Q: Which surface of the target does the binder cover? The target is a bacterial transcriptional regulator, or possibly one domain of it, and the binder is a helical miniprotein of 86 residues.

Target sequence: MSEKCILKLAYENNGVVTSARVSEANISRNYLAQLVKANKLEKVSRGVYTLPDVWEDKFLNAQVKYKKGIFSLGTALYLHGFTDRTPMRLHFTFPEGYNTSAPLKNGFKCNKVKKDVFEFGVEEVKTPSGNLVRAYNIERTLCDIVKTTNRVEIQVITDAFKQYMNSKSKNIPLLSSYAKLLKVDKKIRPYLEVLQ

Starting binder sequence: SKEQEEEDELDQAFLDFIERQLKAIEAYIRNGGDDHKKARKVLRAAYKQLSEVQARRARKGLKNPDIKRRIEEYKAWVEALLRMIQ

Co-folded model of the target and the binder:
């Protein structure tokens, strides 16, 4: 019974179940150890368990681990469907002062930005598995990718702007507003003039 | 019965999970994802799990027609995805 309940919780949470969630459901945590011993769960870190051999939602797992992170740059482009390149390493933006040692060690790309621009254009975006994660909207992302310090390849930038300008949901006033706030309006202008 | 209802609820949660897995893998492949080795491993594991649930339900005489249909559909879906990336 309780092992079935834990497995049901894992199925309902995209293959992941935590010790905290099990305790919240008033189930003894001893059943987690039994399920690992039976090869029905794998322990991936302290208090975090997954079903074996599953297509994990790398975006959700990363977001849960780094709650303050906002998916940005190439990762945000991918989440919005604005690039055909599957990201090898996920890219987070954090507020200035955040210690990025752990996410860097765990294979993430990390940016830090000033607190006063950190929240501009944050949205909930669906992952390929249908889960919600925090990412910058497409207008903020377009502003971020044109910055030379972010080292985004010109082909990726050009393709993203071509796709954006053909989009029915484009919001040019918002893009222009973010471009001014982020001091990239001169960098954005050629794409707006050439593509429309 | 109560035991049959509990088995059905667990198996429906499993099938909901498999459906999300297959949707995610299909989207990954269609968006140019190239980790086909991992996709094949997960797809083969999903097929094995679907077959195991199917066999267990047959042994226990569990006859929910919706669950039976979904198992067969998802097994066919796994096979189609494996063909896409072979």
């Amino acid at each position: 019974m309780s092992e079935k309940c834990i497995l049901k919780l894992a199925y309902e949470n995209n293959g992941v179940v935590t010790s905290a969630r099990v305790s919240e459901a008033n189930i003894s945590r001893n059943y987690l150890a039994q399920l690992v011993k039976a090869n029905k769960l794998e322990k991936v870190s302290r208090g975090v368990y997954t079903l074996p051999d599953v297509w994990e939602d790398k975006f959700l797992n990363a977001q849960v681990k780094y709650k303050k992170g906002i998916f940005s740059l190439g990762t945000a482009l991918y989440l919005h469907g604005f690039t055909d390149r599957t990201p090898m390493r996920l890219h987070f933006t954090f507020p200035e002062g955040y210690n990025t040692s752990a996410p860097l060690k765990n294979g993430f790309k990390c940016n830090k930005v000033k607190k006063d621009v950190f929240e501009f254009g944050v949205e909930e975006v669906k992952t390929p598995s249908g889960n919600l994660v925090r990412a910058y909207n497409i207008e903020r992302t377009l502003c971020d990718i044109v910055k030379t310090t972010n080292r985004v390849e010109i082909q990726v930038i050009t393709d993203a702007f071509k796709q954006y300008m053909n989009s029915k949901s484009k919001n040019i006033p918002l893009l222009s507003s973010y471009a001014k706030l982020l001091k990239v309006d001169k960098k954005i202008r050629p794409y707006l003039e050439v593509l429309q | 019965s109560k035991e049959q209802e509990e088995e059905d609820e667990l198996d429906q949660a499993f099938l909901d999970f498999i459906e999300r897995q297959l949707k995610a893998i299909e989207a990954y492949i269609r968006n140019g994802g190239d980790d086909h080795k991992k996709a094949r491993k997960v797809l083969r594991a999903a097929y094995k799990q679907l077959s195991e649930v199917q066999a267990r339900r047959a042994r226990k005489g569990l006859k929910n027609p919706d669950i039976k249909r979904r198992i067969e559909e998802y097994k066919a879906w796994v096979e189609a995805l494996l063909r896409m990336i072979q």

A: It covers a helix near the target's N-terminus, carrying Lys4, Lys8 and Tyr11, and the neighboring loops, which present Asn14, Gly15, Leu51, Asp53, Val54, Trp55 and Ser129. The binder's first helix runs along this surface, while its second meets the stretch from Asp53 to Trp55. All structures and outcomes here are computed, from an assessment of the modelled interface, and none is measured.

Q: Each variant is compared with the working design, the best so far, which at first is the starting binder. What does p.Glu6Gln do?

A: It ranks about the same. Binder Glu6, early in the first helix, has no lasting contact with the target, and neither does glutamine. The charge appears to matter little here, and the mutation is not kept.

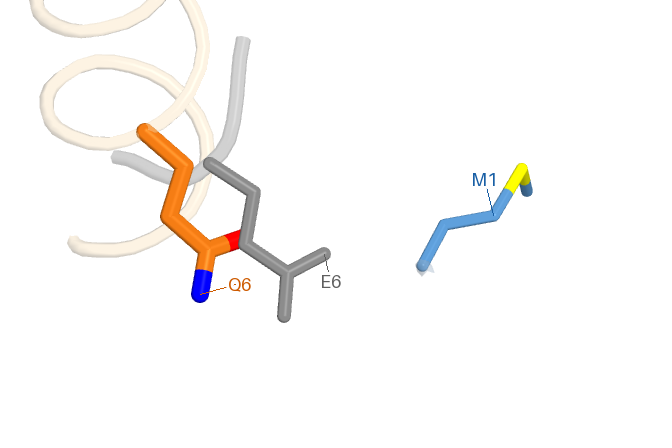
The p.Glu6Gln site near target Met1, with the old side chain in gray, the new one in orange and target residues in blue. These views use one predicted model apiece and draw its polar contacts as dashes; the discussion ignores those that don't recur across predictions.

Q: How does p.Arg20Phe fare?

A: Predicted affinity is essentially unchanged. In the binder's first helix, Arg20 hydrogen bonds to the backbone of target Tyr11. Phenylalanine cannot make that bond and only grazes target Asn14 and Ser129. The bond therefore seems dispensable in this design, but the ring offers no advantage, so arginine stays.

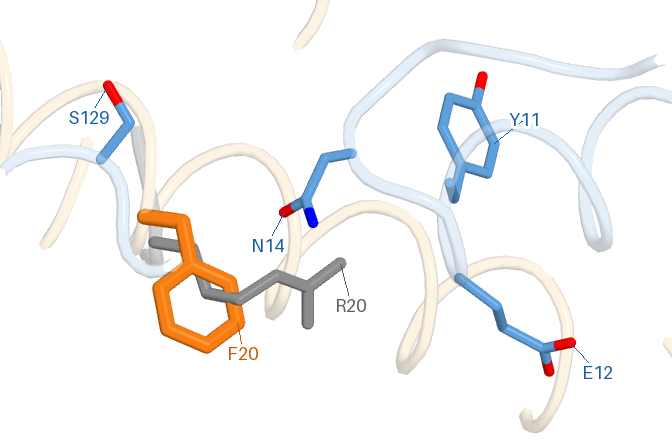
Binder p.Arg20Phe beside target Tyr11, Glu12, Asn14 and Ser129.

Q: And p.Phe17Glu?

A: It underperforms by a wide margin in silico. Phe17, midway along the binder's first helix, nestles among target Tyr11, Asn14, Gly15, Leu51 and Val54. With glutamate, the binder can no longer be placed on the target with confidence, so its new contacts are unknown. The likely cause is that a charged group, costly to strip of water, replaces a ring well suited to this largely nonpolar patch. Phe17 is retained.

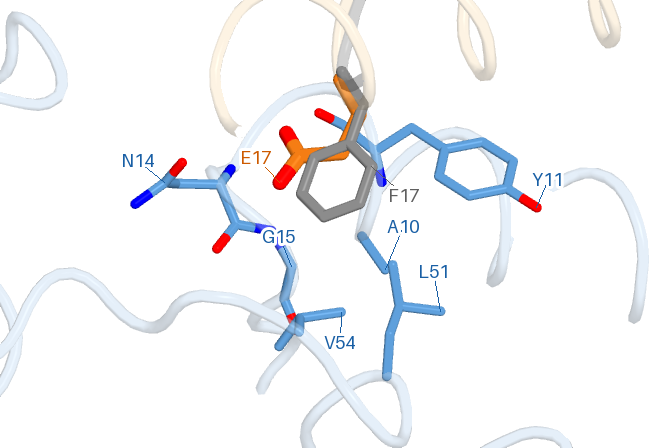
The p.Phe17Glu variant laid onto the earlier design's pose, among target Ala10, Tyr11, Asn14, Gly15, Leu51 and Val54.

Q: What happens with p.Ala24Gly?

A: This variant ranks better. Ala24, in the binder's first helix, rests against target Ser129, whereas glycine only brushes Trp55, Pro128 and Ser129. The gains appear at other binder positions: Arg20 forms a hydrogen bond with target Ser129 that involves the backbone, Ala27 packs against Pro128, and Asn31 hydrogen bonds to Tyr78. Glycine usually costs a helix some stability, but removing the methyl group may let this one settle closer to the target. The mutation enters the working design.

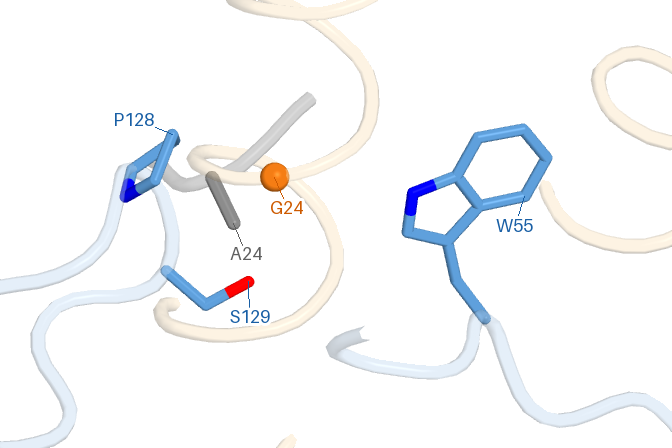
Binder p.Ala24Gly facing target Trp55, Pro128 and Ser129.

Q: With Gly24 in place, what is the effect of p.Glu7Asp?

A: The ranking hardly moves. Binder Glu7, near the start of the first helix, forms a salt bridge with target Lys4, and the shorter aspartate preserves it. Binder Leu10 also picks up a contact with target Leu7, without evident benefit. Either acid seems able to reach the lysine, and Glu7 stays.

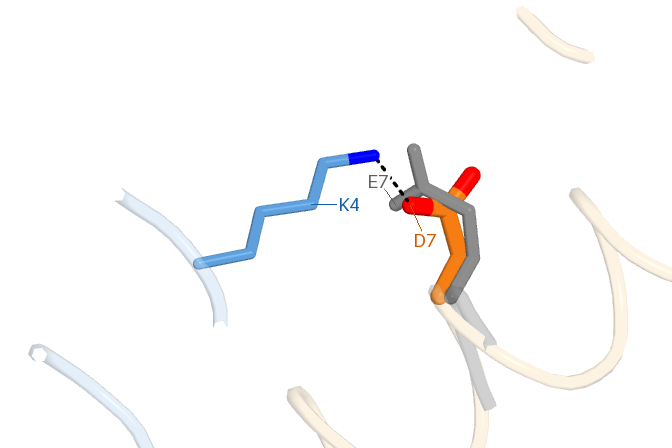
Binder p.Glu7Asp next to target Lys4.

Q: What about p.Ile25Met?

A: It performs on a par with the working design in silico. Ile25, in the binder's first helix, lies against target Trp55, and methionine, also nonpolar but more flexible, does likewise. A hydrogen bond that binder Arg20 makes to target Asn14 in the working design disappears at no clear cost. Isoleucine is kept.

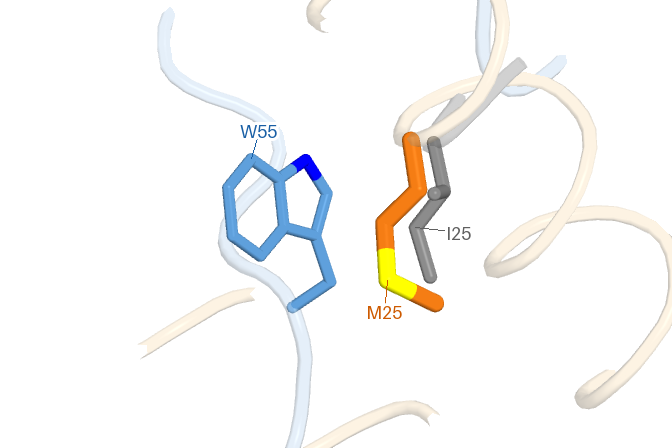
Binder p.Ile25Met against target Trp55.

Q: Back at position 6, how does p.Glu6Met do?

A: Predicted affinity stays about level. Where the binder's glutamate has no steady partner, methionine makes only glancing contact with target Met1. Acidic, neutral polar and nonpolar side chains all fare alike here, as would be expected at the fringe of an interface. Glu6 remains.

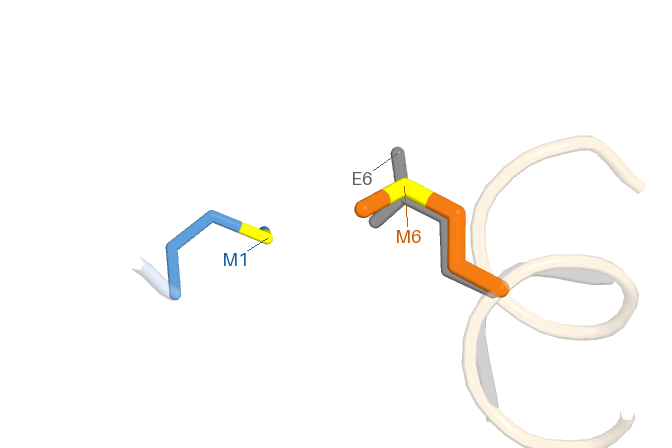
Binder p.Glu6Met near target Met1.

Q: What does p.Tyr28His change?

A: It is expected neither to help nor to hurt. Tyr28, toward the end of the binder's first helix, packs against target Trp55, and histidine maintains that contact. A smaller, more polar ring apparently serves as well on this side of the tryptophan. The working design keeps tyrosine.

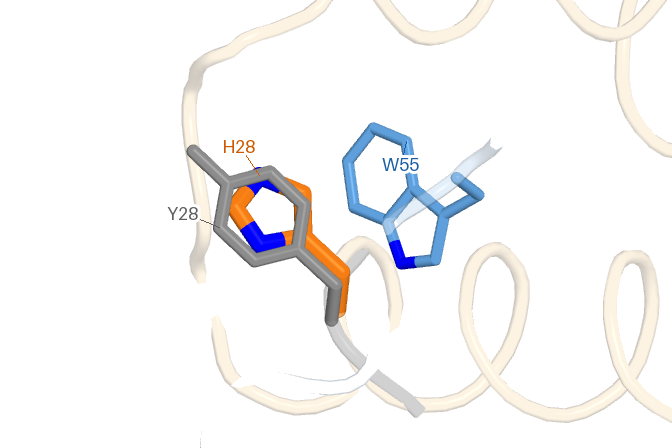
Binder p.Tyr28His alongside target Trp55.

Q: How does p.Phe14Asp compare?

A: Its predicted affinity is far lower. Phe14, in the binder's first helix, packs against the ring of target Tyr11, and with aspartate the prediction finds no reliable binding arrangement. A short, charged side chain probably cannot replace that broad nonpolar contact, and aspartate is also a poor helix former. Phe14 stays.

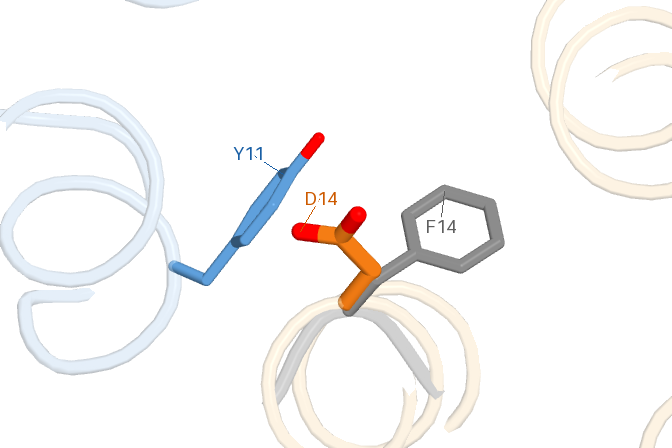
The p.Phe14Asp variant laid onto the earlier design's pose, beside target Tyr11.

Q: What comes of p.Val42Ala?

A: There is no appreciable change in rank. From the binder's second helix, Val42 touches target Asp53, Val54 and Trp55, while the smaller alanine reaches only Trp55. The lost packing seems to contribute little, a reminder that touching several residues does not make a side chain essential. The mutation is not adopted.

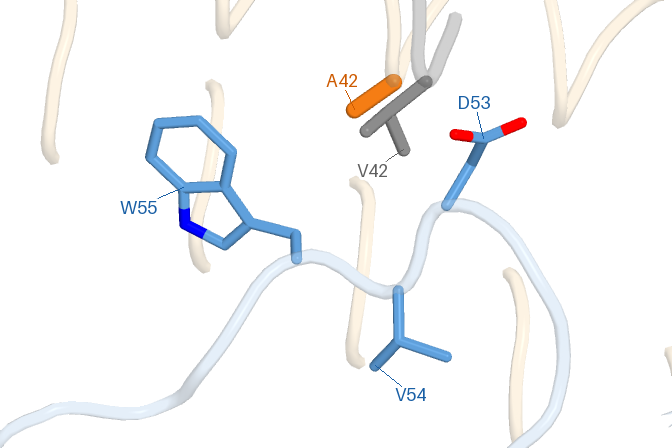
Binder p.Val42Ala opposite target Asp53, Val54 and Trp55.

Q: And p.Ala39Met?

A: It ties with the working design in silico. Ala39, in the binder's second helix, sits against target Trp55, as does the longer methionine. Elsewhere, binder Asn31 gains packing with target Thr86, and binder Arg20 loses its hydrogen bond to target Asn14. There seems to be room for a larger side chain but no net reward, so alanine stays.

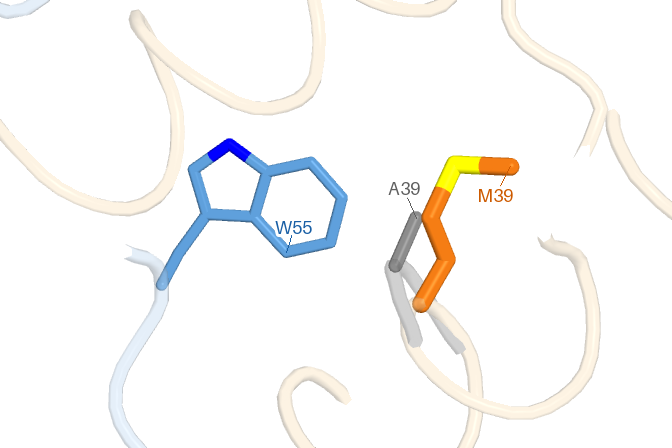
Binder p.Ala39Met next to target Trp55.

Q: Returning to position 25, what does p.Ile25Tyr do?

A: It ranks worse. Tyrosine packs against target Trp55 just as the binder's isoleucine does, so the contacts alone do not explain the drop. Since methionine is tolerated, one possibility is that this spot accepts aliphatic side chains more readily than a bulky, rigid ring with a polar tip. Ile25 is retained.

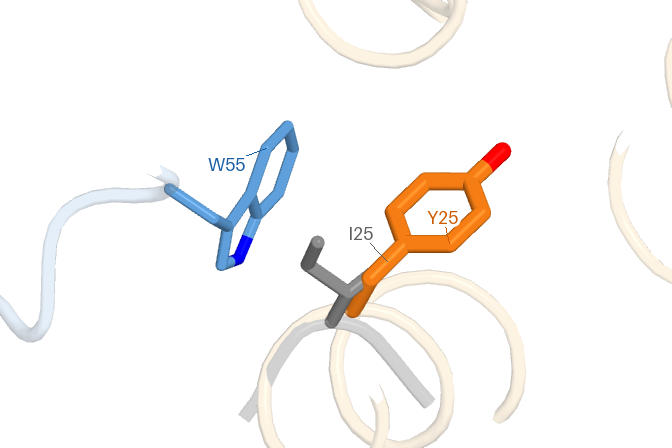
Binder p.Ile25Tyr beside target Trp55.

Q: What is the result of p.Lys23Ile?

A: The mutation is expected to hurt binding. In the working design, Lys23 of the binder's first helix lies against target Ser129. Isoleucine only skims Pro128 and Ser129, and the backbone-mediated hydrogen bond between binder Arg20 and target Ser129 is lost. A side chain that branches close to the backbone may fit this loop less well than a long, flexible one. Lysine stays.

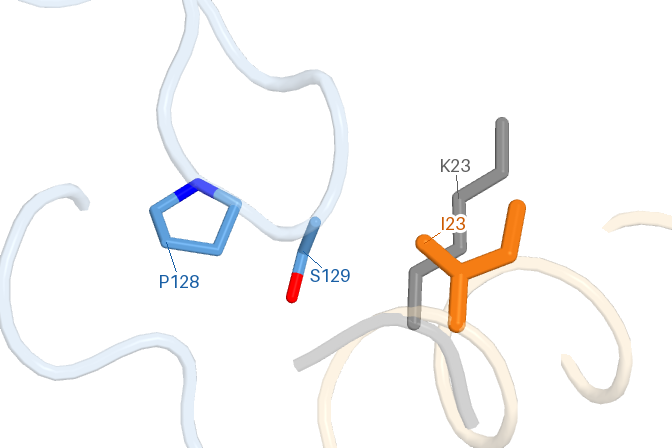
Binder p.Lys23Ile near target Pro128 and Ser129.

Q: How does p.Asn31Gly fare?

A: It outperforms the working design in silico. Asn31, at the end of the binder's first helix, hydrogen bonds to target Tyr78. Glycine gives that up and instead forms a backbone-to-backbone hydrogen bond with target Thr86. Binder Tyr28 also gains packing against Thr86 and a hydrogen bond with it involving the backbone. With no side chain and more conformational freedom, glycine plausibly lets the helix end meet this loop directly. The working design now carries p.Ala24Gly + p.Asn31Gly.

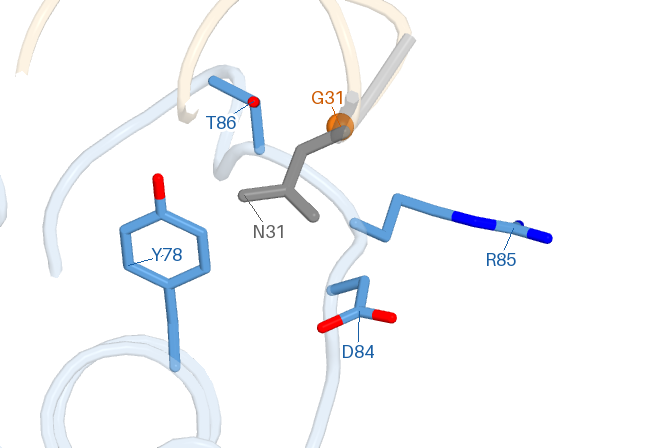
Binder p.Asn31Gly with target Tyr78, Asp84, Arg85 and Thr86.

Q: On that background, what does p.Glu9Asn do?

A: Predicted affinity is much the same. Glu9, in the binder's first helix, forms a salt bridge with target Lys8, which the shorter, neutral asparagine hardly reaches. Meanwhile, binder Ala13 comes into contact with Lys8. That packing may compensate, or the salt bridge may be worth little, as is common where water competes for the charges. Glu9 is kept.

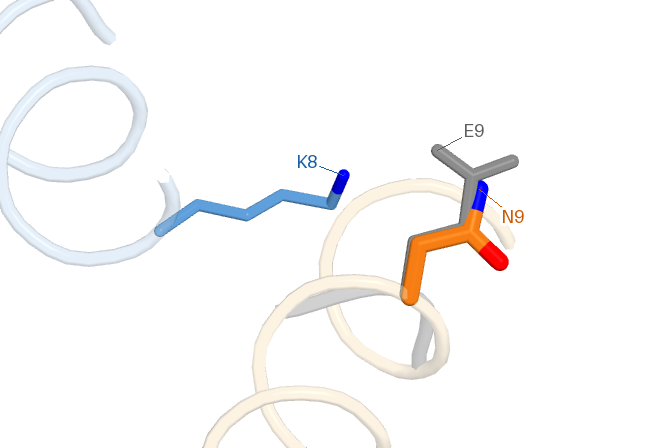
Binder p.Glu9Asn next to target Lys8.

Q: What about p.Lys38Tyr?

A: It ranks level with the working design. Lys38, in the binder's second helix, packs against target Trp55. Tyrosine keeps that contact and adds hydrogen bonds to the backbone of target Val54 and Glu56. These bring no evident gain, perhaps because they merely replace bonds to water. The mutation is left out.

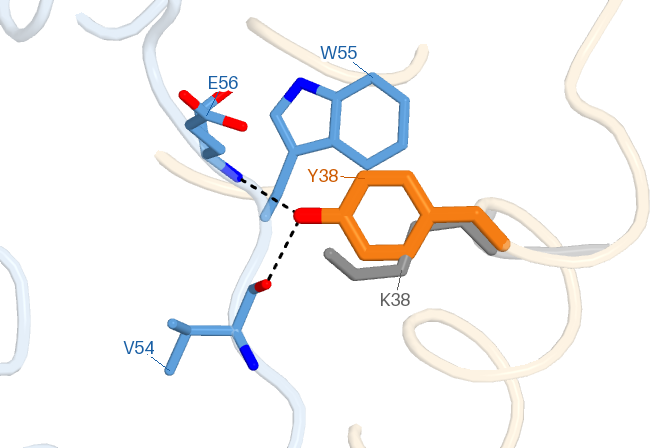
Binder p.Lys38Tyr beside target Val54, Trp55 and Glu56.

Q: And p.Lys23Met?

A: It makes no real difference in silico. In the present working design, binder Lys23 only brushes target Pro128, and methionine does the same. Tolerance of an unbranched, uncharged side chain fits the idea that isoleucine's problem is shape, although the two are compared on different backgrounds. Lysine remains.

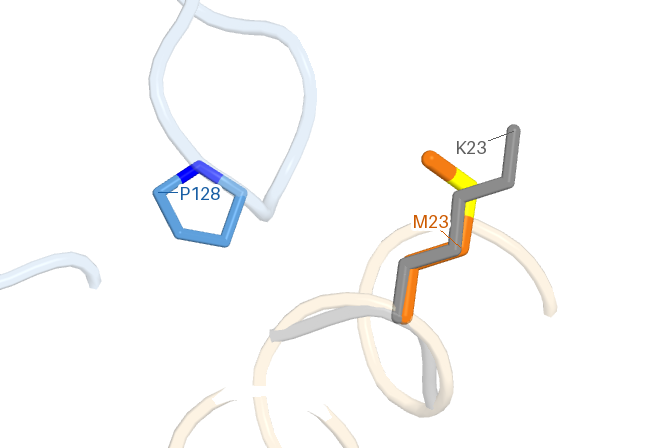
Binder p.Lys23Met near target Pro128.

Q: Which design is best overall?

A: The one carrying p.Ala24Gly + p.Asn31Gly. It ranks far better than the starting binder, and its interface is predicted with confidence, though whether it really binds is unknown.

Final binder sequence: SKEQEEEDELDQAFLDFIERQLKGIEAYIRGGGDDHKKARKVLRAAYKQLSEVQARRARKGLKNPDIKRRIEEYKAWVEALLRMIQ

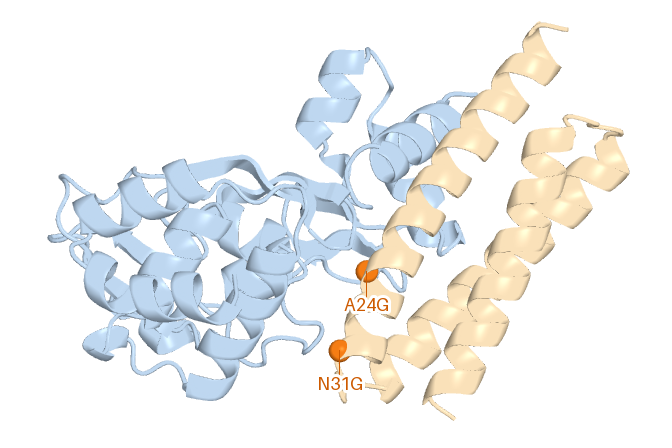
The final complex, with the target in pale blue, the binder in pale orange and the changed positions, p.Ala24Gly + p.Asn31Gly, as orange spheres.

Q: What does this target want from a binder?

A: The predictions favor large nonpolar side chains at binder positions 14 and 17, with Phe14 against target Tyr11 and Phe17 in the patch that includes Tyr11, Leu51 and Val54. An acid at either position is the most damaging change seen, though other nonpolar residues are untested. They also favor glycine at binder positions 24 and 31, which seems to let the first helix approach target Pro128, Ser129 and Thr86.

Around target Trp55, binder Gln21 hydrogen bonds to the backbone, while positions 25, 28, 38, 39 and 42 supply packing. Each of these packing positions tolerates a substitution without gaining from it, but position 25 prefers isoleucine or methionine to tyrosine. At binder position 23, flexible lysine or methionine is favored, and isoleucine is best avoided.

Binder Glu7, Glu9 and Lys41 complement target Lys4, Lys8 and Asp53, although the Glu9 salt bridge appears expendable. Binder Lys60 sits near the like-charged target Lys4, with an untested effect. Overall, the predictions favor preserving the aromatic anchors and making room for the target's loops, while extra bulk or side-chain hydrogen bonds at the edges earn little.